# Side-chain replacements in a minibinder against a Pirellulaceae BON domain-containing protein

The site on this BON domain-containing protein from Pirellulaceae posed a problem of mixed chemistry. Its largely helical surface placed nonpolar side chains beside threonines and positively charged lysines and arginines, so a binder had to cover the oily parts without leaving buried polar groups short of partners.

Target sequence: MTDGKNQNGSQETLHAKVERIVHKFGFDNVCVSSIKAGHVEMTGTVSNINDRALIVAIARTTPGVQQFSIEIKIEND

Starting minibinder, 72 residues: PFNIFAVLRRRIRALIKMAKSKKEEKKLEKAMEDFLKKNRKVIEEAAKIASPEIVVEIIKENLIDYLKQVLQ

The predicted pose of the binder on its target:
């Protein structure tokens, strides 16, 4: 039988998890990095202010994020 | 009116019903409610400024991840 329940599985870092979700929903020009435990930084650009607010919601609802810094600029055509 | 919490509960409860035991199911239900209570304000604000359907998918992703952590 495979899949022992107590094996150490790979753990996704907090910043990688936030970035994966951000990219999954189409915000490919946003980068997420770790400042320290529980604190991520989000940088880059989005097309409108609603997109930036949505990225904030992603970060705030990601389990393990205690604080975040946001340096995302709005770029319109 | 769109009730984002009702939609989230319905979608997640469908997954919780696949739990291996009634004890596990109850644990996941409580975890779901805890997550929604802690994040209620953020979820409500996101739904006002973005498509509610997109917000549901985003919150569902993070909620599923939380439930996985609870089971570890």

Nothing was tested at the bench, and all structures and effects on binding were computed. A script chose the replacements, and each variant was built from and compared with the reference, meaning the best design up to that point.

1. V55->A with I59->V came out behind the starting design in the prediction. Both positions lay in binder helix 3. I59 had rested against target T61, a contact the shorter valine lost, while position 55 had no lasting target contact with either side chain. The lost packing was a plausible cause, although neither replacement was tried alone.

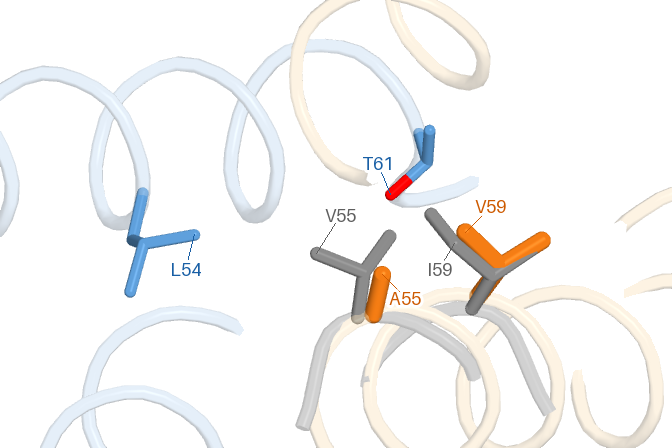
Binder I59->V and V55->A near target L54 and T61, with old side chains in gray, new ones in orange and target residues in blue. Each close-up shows one of several predicted models, with close polar atoms joined by dashes; the text goes by what most predictions agree on, which may be fewer bonds.

2. N62->E was predicted to destabilize the complex greatly. From helix 3, binder N62 had hydrogen-bonded to target T61, T62 and the backbone of target I58, and had fitted against T61, T62 and P63. The variant could not be placed reliably. Glutamate is longer, charged and lacks the amide's hydrogen-bond donor, which probably made it a poor match.

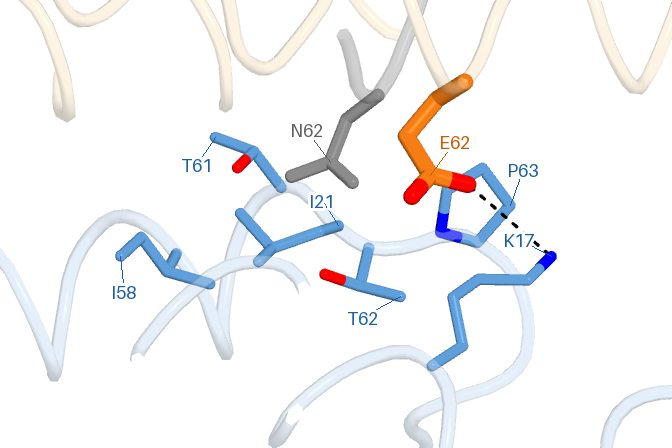
Binder N62->E with target I58, T61, T62 and P63.

3. With F35->L, the modelled interaction got weaker. The ring of F35, in binder helix 2, had lain against target T61, and the leucine variant had no dependable bound arrangement. A smaller, branched side chain may have covered the threonine less well.

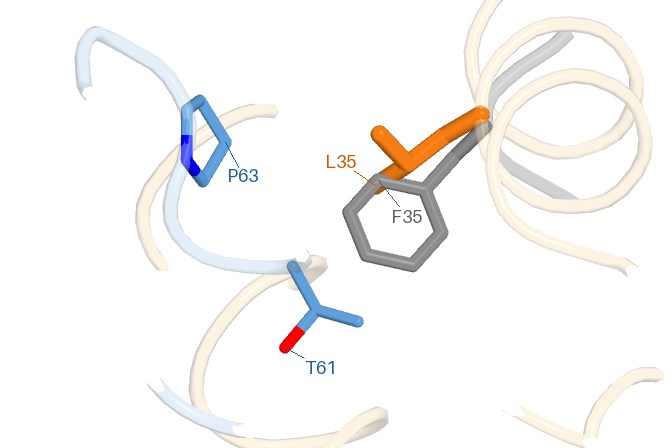
Binder F35->L beside target T61 and P63.

4. S51->D left the prediction essentially unchanged, and the starting design remained the reference. Neither side chain at this binder loop position kept up a contact with the target, consistent with the added charge mattering little.

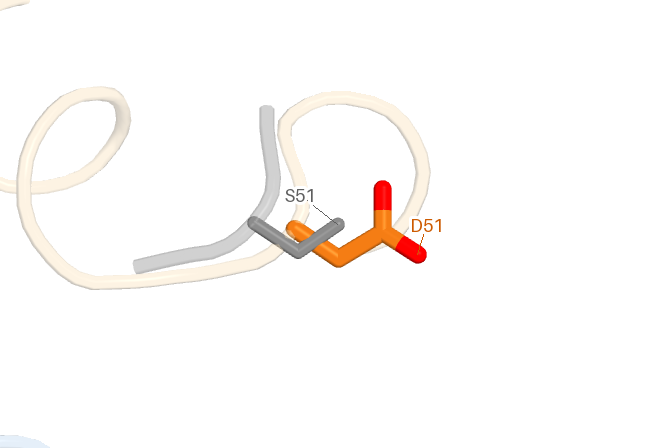
Binder S51->D, with no target residue near enough to be drawn.

5. The variant carrying I49->V and N62->H was far less likely to bind, by the model. Binder I49, in helix 2, had touched target N50 and A53, while binder N62 had supplied the hydrogen bonds around target T61. The new binding geometry was uncertain. Given variant 2, losing the asparagine was the likelier cause, but the valine's share was unknown.

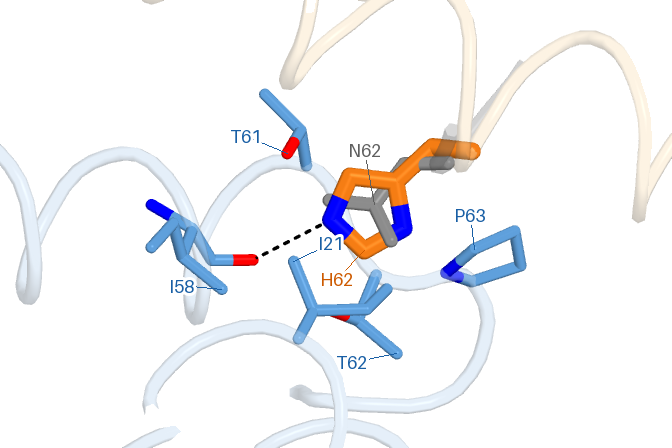
Binder N62->H among target I58, T61, T62 and P63.

6. N62->R fell far behind in the prediction. No trustworthy complex emerged to show what became of the hydrogen bonds to target I58, T61 and T62. Since both charges had now fared badly here, the position appeared to need the small size and neutral amide of asparagine.

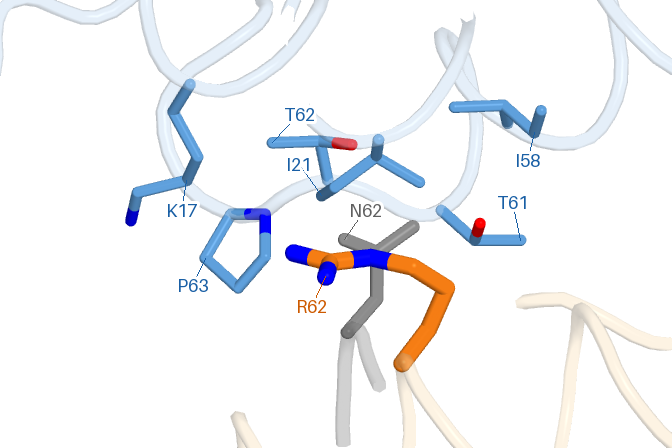
Binder N62->R with target K17, I58, T61, T62 and P63.

7. V42->F weakened the modelled interaction. V42, in binder helix 2, had sat against target A57 and R60, and the model could not settle on a placement with phenylalanine there. The ring may have been too large for a space that valine already filled.

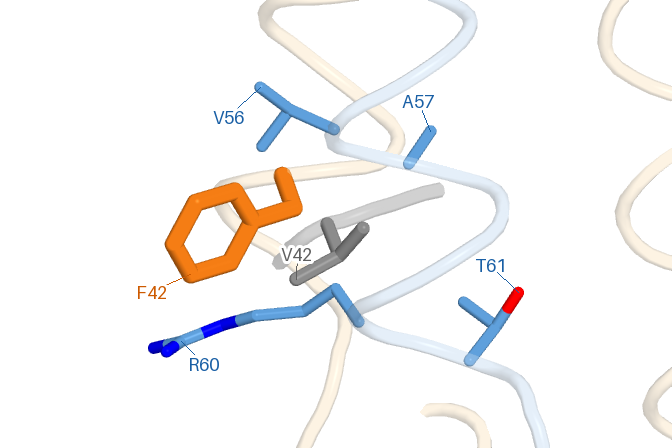
Binder V42->F facing target V56, A57, R60 and T61.

8. A large destabilization was predicted for I58->Y. Binder I58, in helix 3, had nestled into the nonpolar patch formed by target F25, L54 and I58. The variant's contacts could not be established, but tyrosine would bring both extra bulk and a polar hydroxyl to that patch, and either could have spoiled the fit.

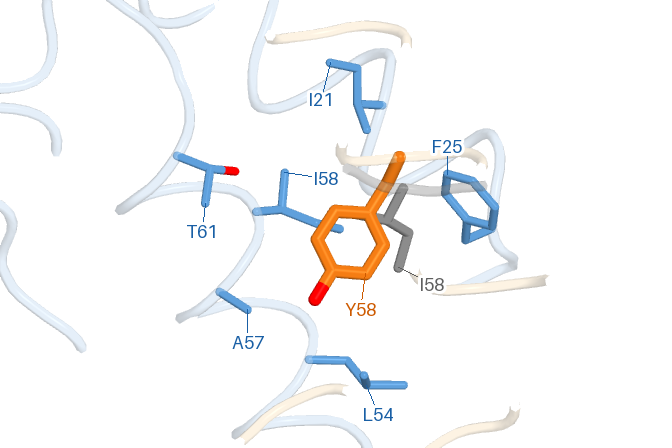
Binder I58->Y with target F25, L54 and I58.

9. Together, F35->M and N39->E made binding less likely, by the model. Both helix 2 positions kept their contact with target T61, and E39 also lay against target R60 and formed a salt bridge with it. These contacts did not explain the decline, and showed that an added salt bridge need not mean a better design.

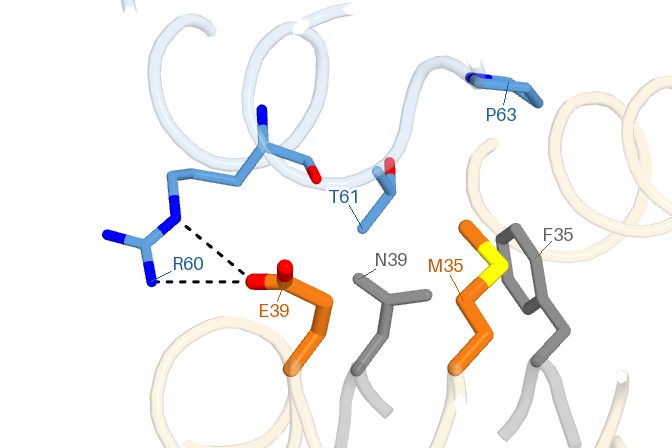
Binder F35->M and N39->E near target R60, T61 and P63.

10. Q69->W came out about level in the prediction and was not kept. Q69, in binder helix 3, had only grazed target K17 and P63. Tryptophan found no lasting contact, so its large surface apparently went unused at this edge of the site.

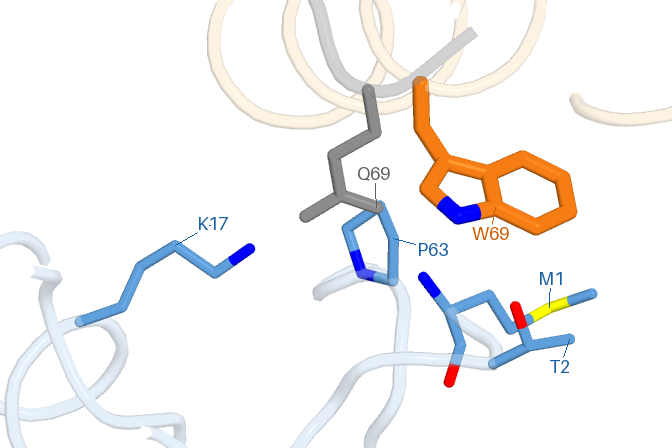
Binder Q69->W with target M1, T2, K17 and P63.

11. The modelled interaction became much weaker with N39->D and A46->R. In binder helix 2, N39 had leaned on target T61, and A46 had just brushed target L54 and A57. No reliable bound structure was obtained. Crowding by the long arginine was one possible reason, though its effect could not be separated from that of the aspartate.

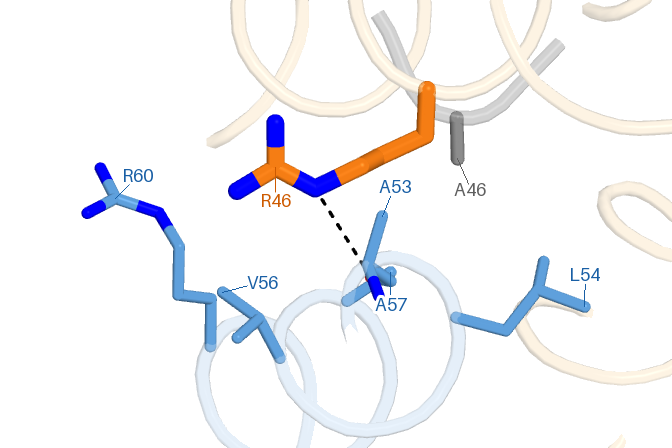
Binder A46->R opposite target A53, L54, A57 and R60.

12. V55->K combined with E61->F was predicted to destabilize the complex severely. In binder helix 3, V55 had made no regular target contact, whereas E61 had formed salt bridges with target R20 and K24 and touched target I21. With two simultaneous replacements and an unresolved placement, this variant alone could not show which was responsible.

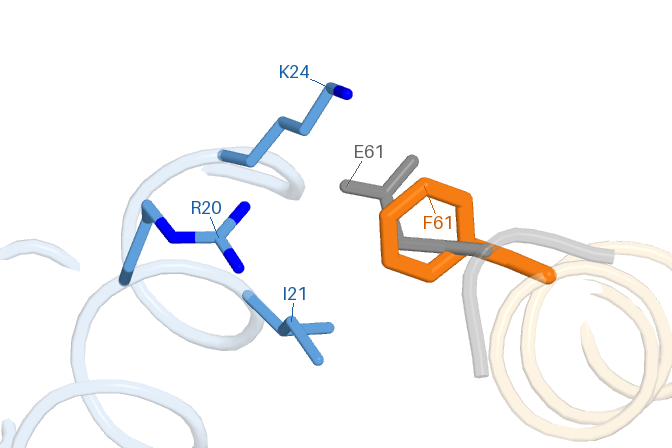
Binder E61->F near target R20, I21 and K24.

13. A46->Y came out behind in the prediction. The binder's alanine had made only glancing contact with target L54 and A57, and the tyrosine variant could not be positioned with confidence. Read alongside variant 11, this suggested that light contact did not imply room for a large side chain.

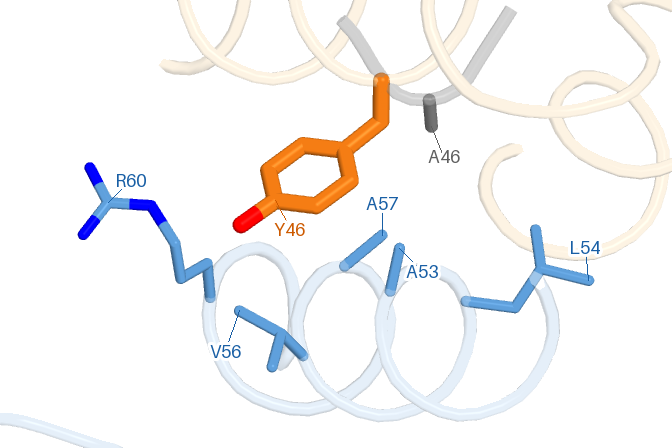
Binder A46->Y opposite target A53, L54, A57 and R60.

14. Pairing I58->T with E61->D weakened the modelled interaction. The resulting geometry was too uncertain to read. Threonine would offer less nonpolar surface to target F25, L54 and I58, and aspartate would have less reach toward target R20 and K24, so either replacement could have contributed.

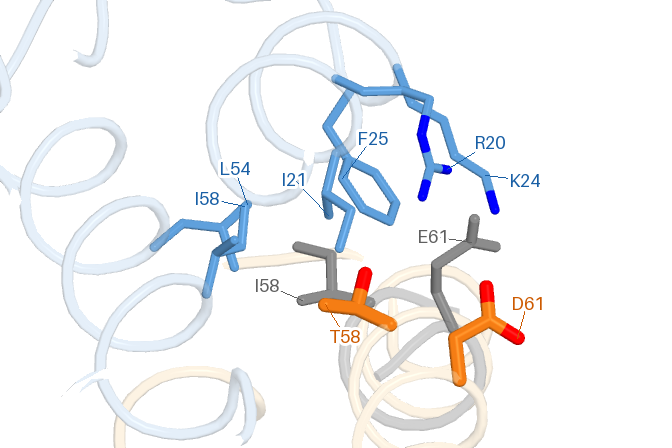
Binder I58->T and E61->D with target R20, K24, F25, L54 and I58.

15. E61->F alone was predicted to stabilize the complex greatly, and this variant became the reference. The salt bridges to target R20 and K24 gave way to a ring lying against target I21, K24 and F25. Elsewhere, binder A50 gained contact with target N50, and binder I54 with target L54. Covering nonpolar surface, perhaps including the lysine's carbon chain, was probably worth more than ion pairs competing with water. Variant 12 differed from this one only by V55->K, which implicated that lysine in the earlier result, although target contacts did not reveal why.

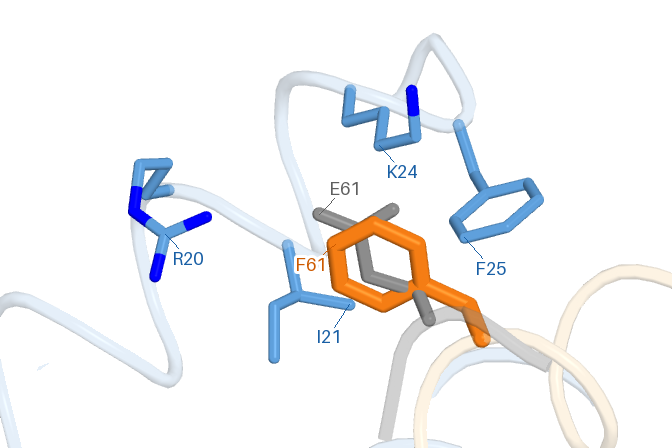
Binder E61->F with target R20, I21, K24 and F25.

16. A50->I with E57->K finished far behind the new reference in the prediction. Binder loop position 50 exchanged target N50 for A53 while staying against L54, and position 57 in helix 3 lost its faint contact with target F25. These modest shifts hardly explained so large a drop. Bulk in the loop and positive charge near the target's basic residues were both possible causes.

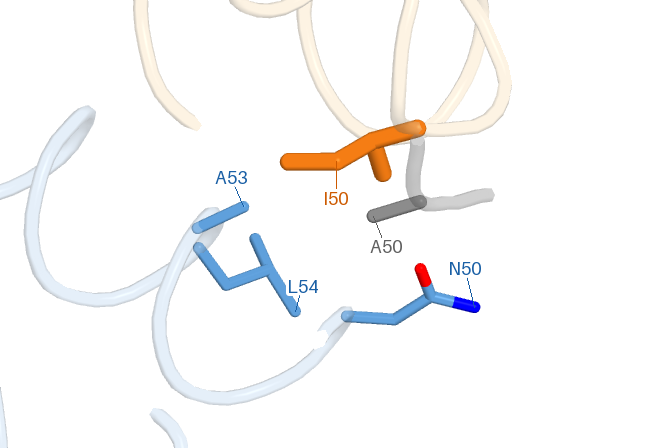
Binder A50->I beside target N50, A53 and L54.

17. K38->E made no appreciable difference to the modelled interaction and was not carried forward. Neither residue at this position in binder helix 2 engaged the target consistently, which was probably why a full charge reversal was tolerated.

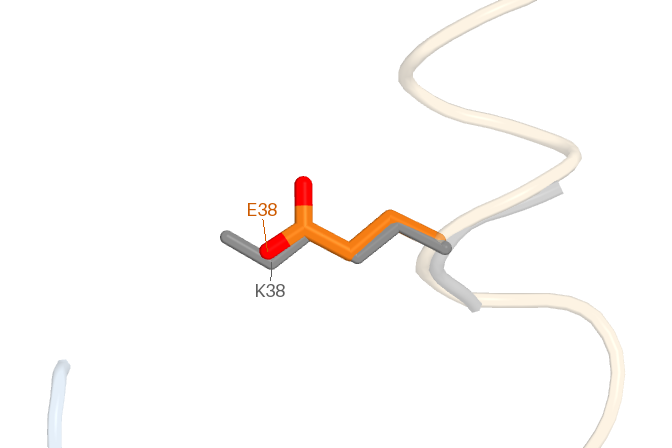
Binder K38->E, with no target residue within drawing range.

18. After Y66->L, the design was much less likely to bind, by the model. Both side chains reached target P63 from binder helix 3, so the contacts did not account for the result. The aromatic ring may have offered a shape, or support within the binder, that leucine could not.

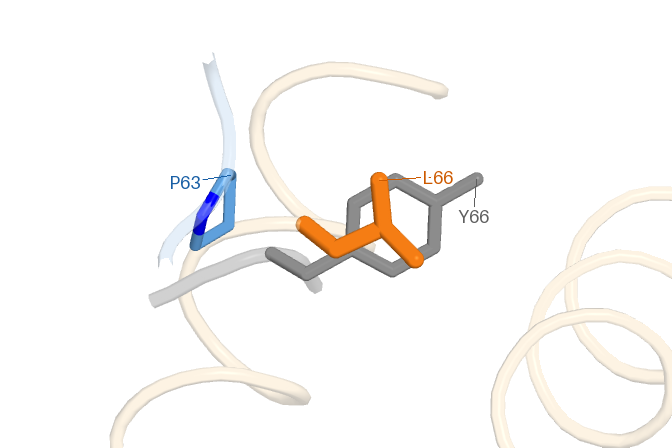
Binder Y66->L next to target P63.

19. I49->K with Y66->F strengthened the modelled interaction, and both were kept in the new reference. Binder I49 had lain against target I49, N50 and A53; K49 retained the A53 contact and made a backbone hydrogen bond with N50. Binder F66 only skimmed target P63, and binder A50 lost its contact with target N50. Neither replacement could be credited alone, though the result fitted the idea that position 66 needed a ring more than a hydroxyl.

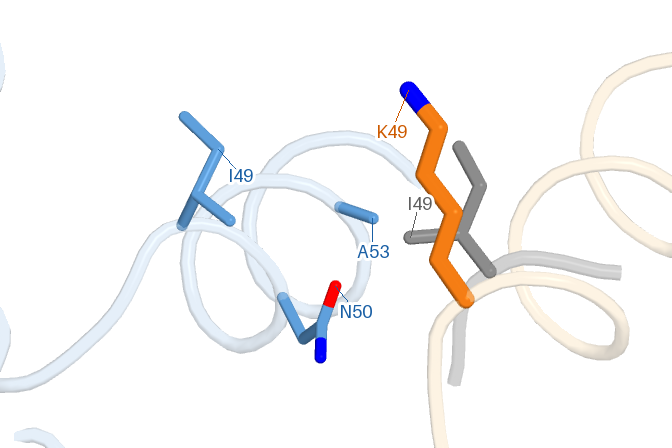
Binder I49->K with target I49, N50 and A53.

The best design overall was variant 19, which carried I49->K, E61->F and Y66->F. It came out far ahead of the starting design in the prediction, and its interface was modelled with confidence.

Final sequence: PFNIFAVLRRRIRALIKMAKSKKEEKKLEKAMEDFLKKNRKVIEEAAKKASPEIVVEIIKFNLIDFLKQVLQ

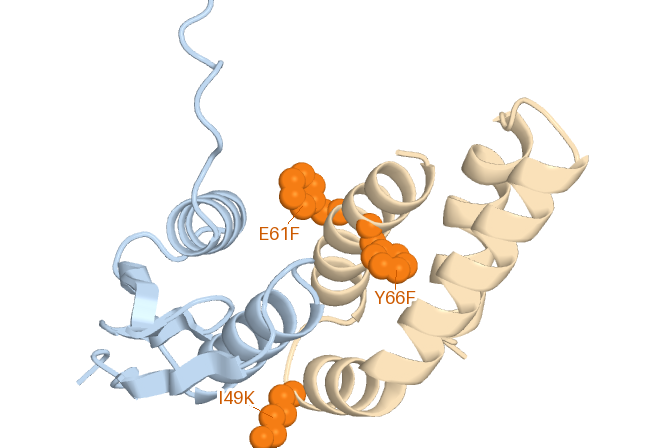
The whole final complex, with the target in pale blue, the binder in pale orange and side chains that differ from the start as orange spheres.

Against this target, the predictions favored a binder whose helix 3 combined nonpolar packing with a precise polar contact. That meant phenylalanine at binder position 61 against target I21, K24 and F25, isoleucine at 58 against target F25, L54 and I58, and asparagine at 62 hydrogen-bonding to target T61 and T62. Around these, the best design kept binder F35, N39 and I59 on target T61, a compact V42 on target V56, A57 and R60, and a salt bridge from binder D65, which was never varied, to target K17. Lysine at binder position 49 and phenylalanine at 66 were favored as a pair.

The predictions disfavored larger or charged residues at binder position 62, bulky rings at 42, 46 and 58, leucine in place of the rings at 35 and 66, and lysine at 55. The replacements tried at the peripheral positions 38, 51 and 69 changed little. The largest predicted gain came from covering nonpolar surface beside the target's basic residues, even at the cost of salt bridges.